The target is small ribosomal subunit protein uS8 from Orientia tsutsugamushi.

Target sequence: MSMSDTLADMLTRIRNAQRSRLMYVNAPSSRRKEAILDVLVKEGFIHSFLVHEVRNGVKEINIKLKYSPKGESNIKEINRVSTPGKRVYLSIKKLRPYYNNMGIYIISTSKGIMSDREARKLGVGGEVICKVF

Starting minibinder: NLPHLTKEEFKKEVEEIIKRFEKHGIKAELSERMEKYFNEKDMHEVLEFMEYVLKKVVERLKKEQQ

The predicted pose of the binder on its target:
Amino acid sequence: MSMSDTLADMLTRIRNAQRSRLMYVNAPSSRRKEAILDVLVKEGFIHSFLVHEVRNGVKEINIKLKYSPKGESNIKEINRVSTPGKRVYLSIKKLRPYYNNMGIYIISTSKGIMSDREARKLGVGGEVICKVF
Amino acid sequence: NLPHLTKEEFKKEVEEIIKRFEKHGIKAELSERMEKYFNEKDMHEVLEFMEYVLKKVVERLKKEQQ
Repeated sequence: MSMSDTLADMLTRIRNAQRSRLMYVNAPSSRRKEAILDVLVKEGFIHSFLVHEVRNGVKEINIKLKYSPKGESNIKEINRVSTPGKRVYLSIKKLRPYYNNMGIYIISTSKGIMSDREARKLGVGGEVICKVF
Repeated sequence: NLPHLTKEEFKKEVEEIIKRFEKHGIKAELSERMEKYFNEKDMHEVLEFMEYVLKKVVERLKKEQQ
């Protein structure tokens, strides 16, 4: 496991948990991860998340996953795009809608971490963190 | 049917669970932005989720002290 890409680790935990039909999954926290999860909640891919910190200041995220009424995974694909080994930066005009707008890209911009739809509204580009369908 | 739960009652219940976390030396945080996305059913489910996490973390801490 690469310790330098802890964001990819969180995304993998989410992917594996949904494939296994788990209700909850946890991961070590960071502000960047929390911001990404906020986008996932807003877009309806996960239900909610809770951050807690034990006495020594180590933060952990607990994530409540979401399933369709028929019990199908709400997240079909979730993958890193920009990685520590290969960064990906694009203007929002060069980034085509993912899966005919059925999915999203999550982008780190000068105005914060947001979906590609919101980034287009604000006219900002940035680092393409991950894609979700 | 689930009992009616107003936004004010939900905030009170969340605060009570957070105090229980604090009693065990745990700081817990639920994003205020998420509250505006929740309907009444979601609010009940969030409280259940918070209770689950509290129970799991407290159990883990007790085992570490042994």

All structures and effects on binding described here are computed predictions, not measurements.

The binder variant Ala28→Phe/Asp42→Asn ranks far worse than the starting design. Ala28, in a loop, grazes target Val51 and His52, whereas the phenyl ring lies against target Leu50 and the binder shifts. In helix 3, Asn42 lacks the hydrogen bond that aspartate makes to target His47. Either the added bulk or the lost bond could be responsible.

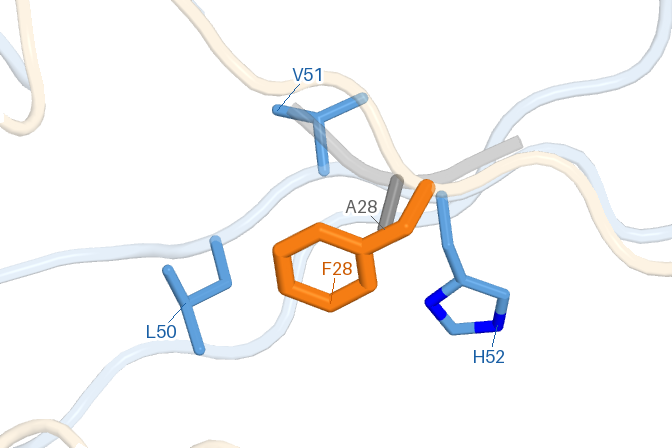
Ala28→Phe beside target Leu50, Val51 and His52, with the old side chain gray, the new one orange and target residues blue. In every panel, a dashed line is a polar contact in that particular model; some don't hold up in repeat predictions, and the text doesn't count them.

Phe21→Trp/Arg33→Lys is expected to reduce affinity greatly. In helix 1, either ring at position 21 rests on target Leu50. In helix 2, Lys33 still touches target Asp38 but loses arginine's salt bridge. These modest differences hardly explain so large a drop, though the bigger indole may be difficult to accommodate.

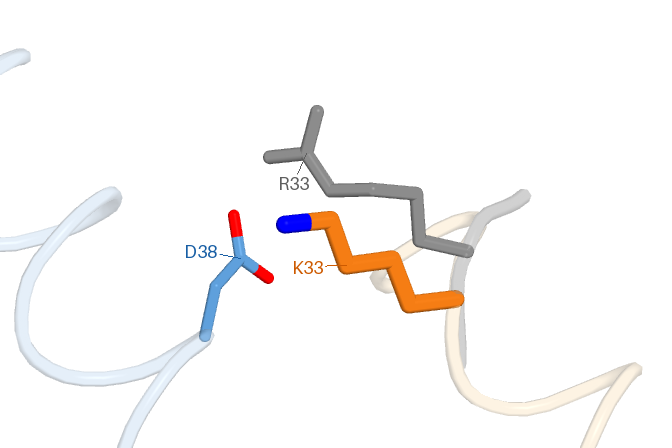
Arg33→Lys next to target Asp38.

With Phe49→Asn/Tyr52→Ile, the design ranks worse. Binder Phe49, in helix 3, lies across target Tyr24, Phe49, Leu50, Asn62, Ile63 and Lys64. Asparagine retains only the Tyr24 contact and a hydrogen bond to Asn62, while Ile52 gives up tyrosine's contact with target Tyr24. A polar bond probably cannot replace so much aromatic packing on the target's strands.

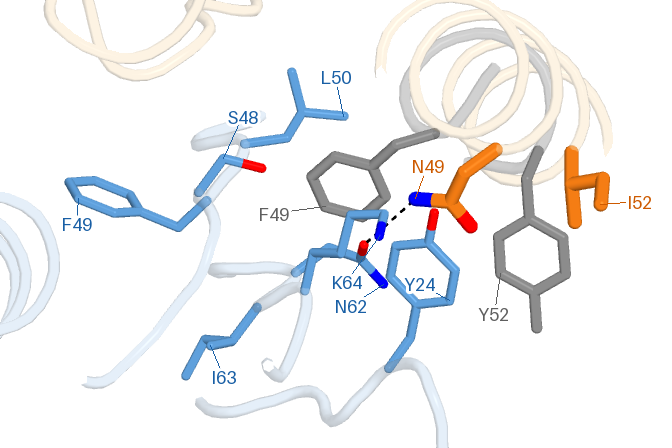
Phe49→Asn/Tyr52→Ile facing target Tyr24, Phe49, Leu50, Asn62 and their neighbours.

Asn1→Gly/Ser31→Gln ranks far worse. Binder position 1 has no lasting contact in either form, and the loop residue Ser31 only brushes target Asp38. Glutamine makes no stable contact, and the binder docks differently. The longer side chain may not suit this loop, but the local contacts leave the cause open.

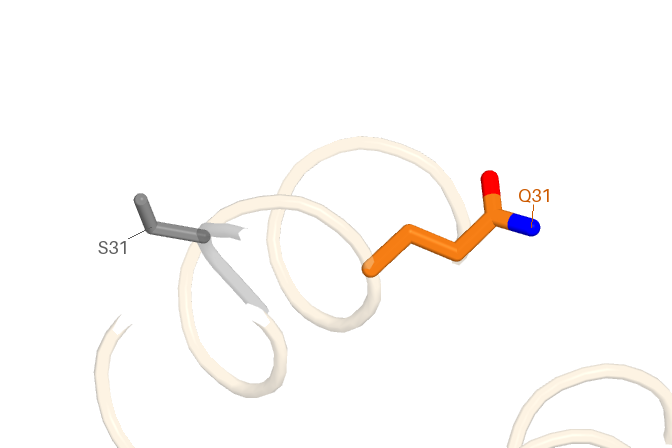
Ser31→Gln, with the old binder overlaid on the new pose and no target residue near enough to draw.

The variant Glu29→Lys/Glu35→Leu is expected to reduce affinity. Lys29 removes the loop's like-charge pairing with target Glu34 and keeps the backbone hydrogen bond to target Val51, while position 35 in helix 2 stays off the interface. Elsewhere, binder Arg33 loses its salt bridge to target Asp38, and binder Asp42 its bond to target His47. These losses may outweigh any relief from repulsion.

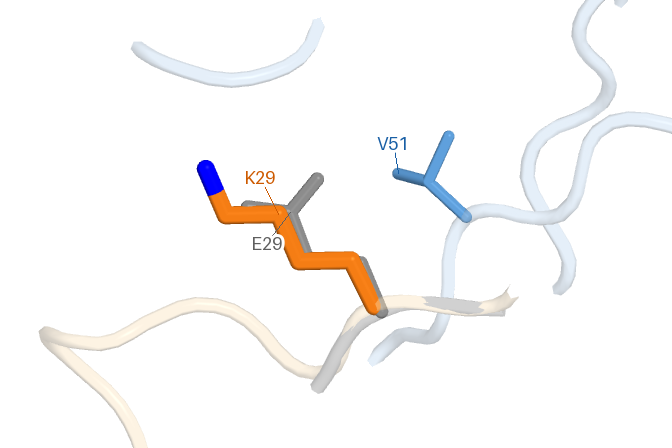
Glu29→Lys alongside target Val51.

Arg33→Lys/Val57→Glu ranks slightly better. Lys33 again touches target Asp38 without a salt bridge. In helix 3, Glu57 lies against target His52 as valine does, but brings a negative charge near target Glu60, which loses its salt bridge with binder Arg60. Compensation may come from binder Lys56, now hydrogen-bonded to target Asn62, and binder Lys27, now packed against target Glu53. This variant becomes the current lead, and its tolerance of Lys33 casts suspicion on Trp21 in the earlier pairing.

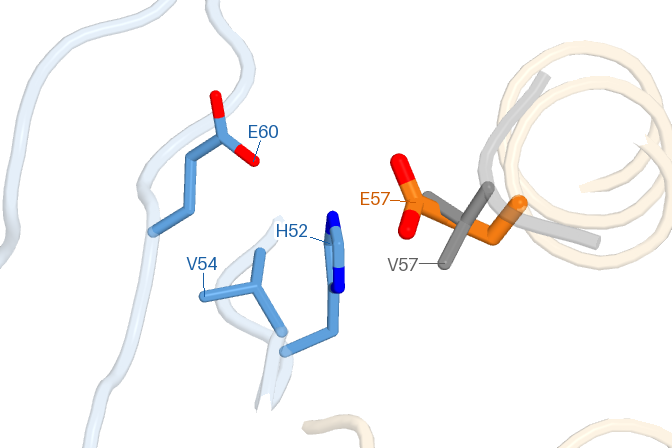
Val57→Glu among target His52, Val54 and Glu60.

Against the current lead, Ala28→Met/Phe49→Val ranks far worse. Beforehand, binder Ala28 sits against target His52 and binder Phe49 covers its broad patch of strand. Afterwards the binder cannot be placed reliably, so the new contacts are unknown. Crowding at 28 and loss of the ring at 49 are both plausible causes, consistent with the earlier changes at these positions.

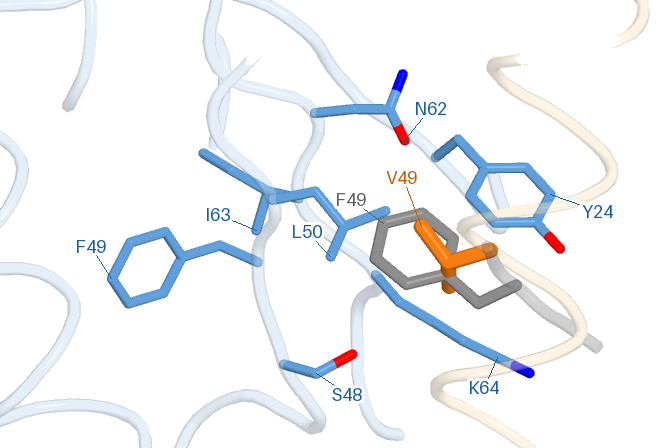
Phe49→Val with target Tyr24, Phe49, Leu50, Asn62 and nearby residues.

Reduced affinity is expected for Tyr37→Trp/Arg60→Val. Tryptophan in helix 2 leans on target Lys42 just as tyrosine does, and Val60 in helix 3 gives up only a glancing contact with target Val54. Binder Glu64 even gains a salt bridge to target Arg55, so the contacts do not account for the decline.

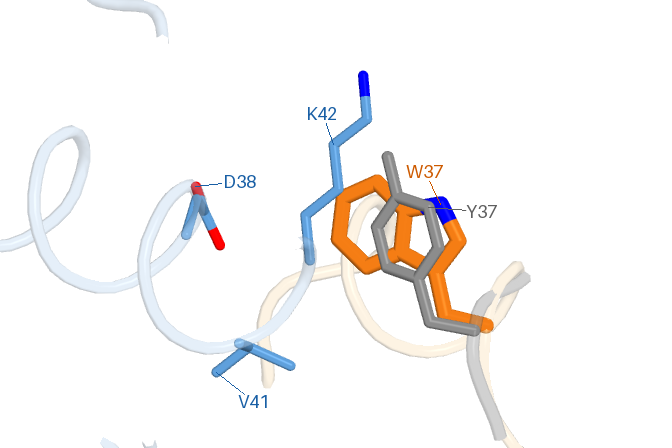
Tyr37→Trp near target Asp38, Val41 and Lys42.

His4→Lys/Lys19→Glu/Met34→Gln/Gln65→Ala ranks better, and all four changes pass into the current lead. Only position 34, in helix 2, meets the target. Methionine packs against target Val41, Ser48 and Phe49; glutamine keeps Val41 and Phe49 and adds a hydrogen bond to the latter's backbone. An amide of similar length seems well suited to a strand with an accessible backbone. Binder Glu57 also gains a hydrogen bond to target His52, and no single change can be given the credit.

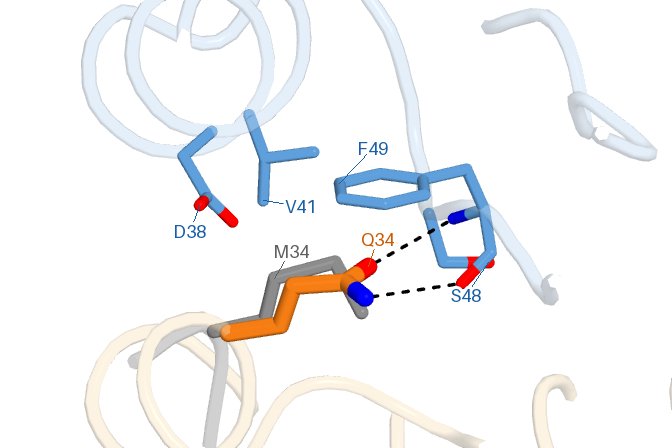
Met34→Gln amid target Asp38, Val41, Ser48 and Phe49.

Leu2→Arg/Glu16→Lys leaves the ranking essentially unchanged and is not kept. Neither position, in the binder's opening loop and helix 1 respectively, engages the target before or after. The hydrogen bond from binder Glu57 to target His52 disappears, which suggests that it contributes little.

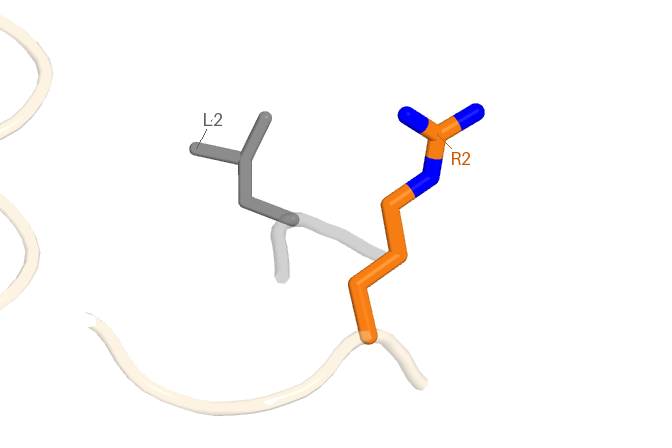
Leu2→Arg, with the old binder superposed on the new pose and no target residue within drawing range.

A large reduction in affinity is expected from Asn1→Gly/Glu16→Lys/Glu22→Lys/His44→Tyr. None of these binder residues, old or new, holds a contact with the target. Yet binder Gln34, Asp42 and Met50 lose their contacts with target Val41, His47 and Leu50 respectively, while the loop gains salt bridges. The effect appears indirect, perhaps through altered charge on helix 1 or altered packing of helix 3.

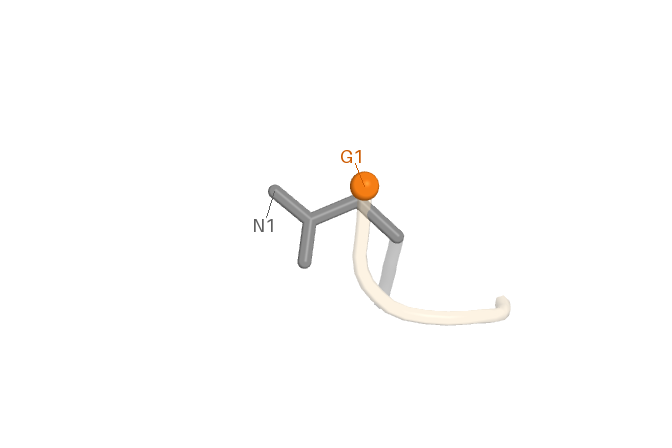
Asn1→Gly, with no target residue close enough to show.

Tyr52→Met/Glu57→Leu ranks about level with the current lead, which stands. Methionine takes over tyrosine's contact with target Tyr24, so a ring at 52 seems dispensable. Leucine stays against target His52, shedding both the hydrogen bond to it and the repulsion from target Glu60, effects that may roughly cancel.

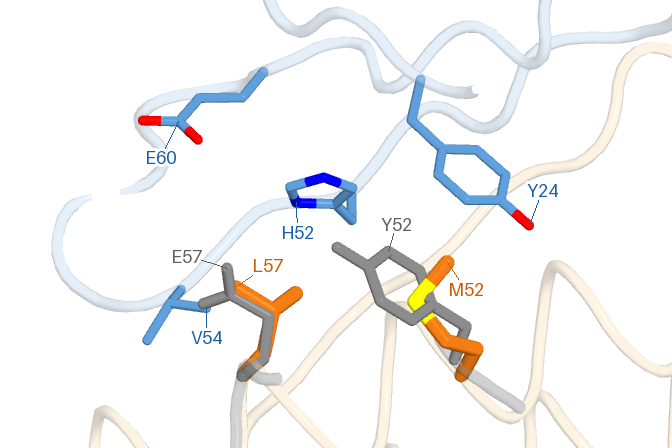
Tyr52→Met/Glu57→Leu opposite target Tyr24, His52, Val54 and Glu60.

The variant Gln34→Trp/Tyr52→Phe ranks far worse. Phe52 preserves the contact with target Tyr24, but Trp34 makes none of glutamine's interactions with target Val41 and Phe49. Nearby, binder Lys33, Tyr37 and Phe38 come away from target Asp38, Lys42 and Ser48. The indole is probably too large for this site and dislodges helix 2.

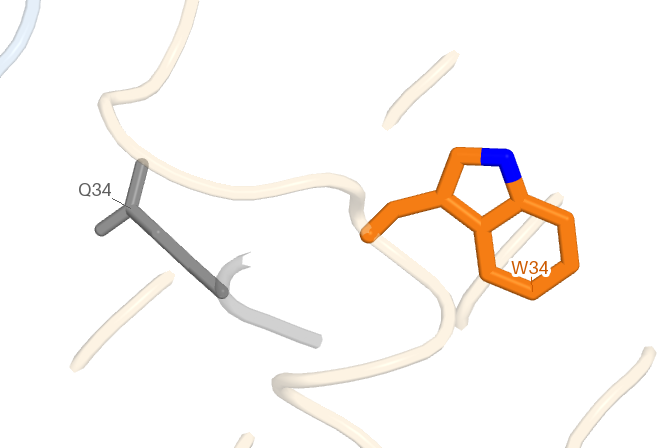
Gln34→Trp, with the old binder overlaid on the new pose and no target residue near enough to appear.

Asn1→Gly/Lys36→Pro is expected to enhance affinity slightly, and both changes are kept. Neither position has a lasting target contact in either form, although binder Ser31 now rests against target Phe49. Proline may restrain the backbone in helix 2, but the contacts offer no firm explanation. Since Gly1 is tolerated here, its companion changes are the likelier causes of the earlier large losses.

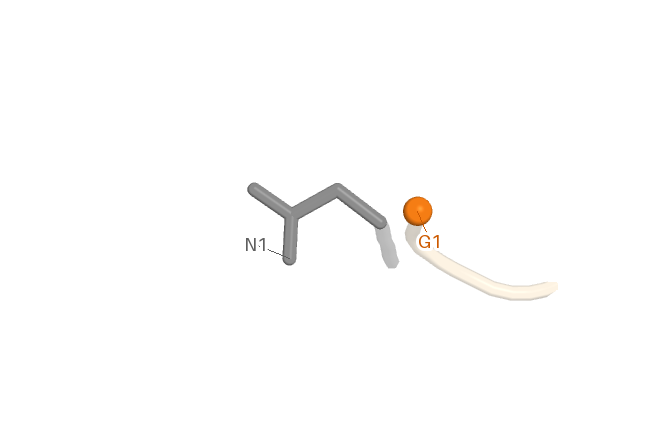
Asn1→Gly at the binder's amino terminus, with no target residue in drawing range.

The best design carries Asn1→Gly/His4→Lys/Lys19→Glu/Arg33→Lys/Met34→Gln/Lys36→Pro/Val57→Glu/Gln65→Ala. It ranks far better than the start, and its interface is predicted with confidence.

Final sequence: GLPKLTKEEFKKEVEEIIERFEKHGIKAELSEKQEPYFNEKDMHEVLEFMEYVLKKEVERLKKEAQ

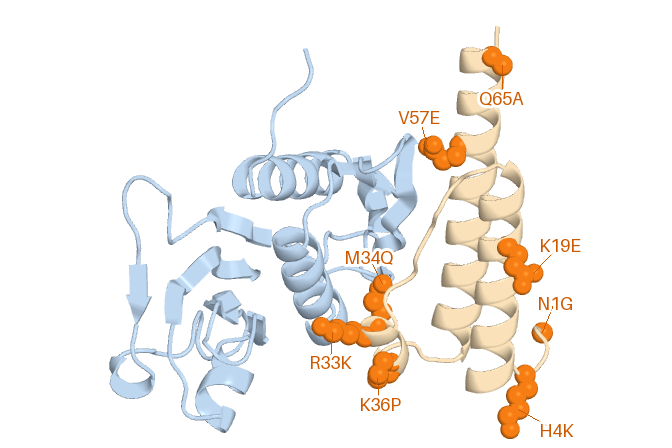
The whole final complex, with the target pale blue, the binder pale orange and side chains that differ from the start as orange spheres.

The predictions favor a binder that covers the target's strands with nonpolar side chains: an aromatic ring at binder position 49, supported by binder Phe21, Met50 and Val53 around target Leu50. The binder's loop pairs its backbone at 27 and 29 with target Glu53 and Val51, and appears to prefer small residues at 28 and 31. At binder position 34, the favored side chain is slender and can both pack on target Val41 and bond to the backbone of target Phe49. Binder Asp42 and Glu45 supply hydrogen bonds to target His47.

There is more latitude at binder position 52, where tyrosine or methionine reaches target Tyr24, and at 57, where valine, glutamate or leucine lies against target His52. The predictions discourage shrinking binder Phe49, enlarging 28 or 31, and placing tryptophan at 21, 34 or 37, although each warning is inferred from changes made in combination.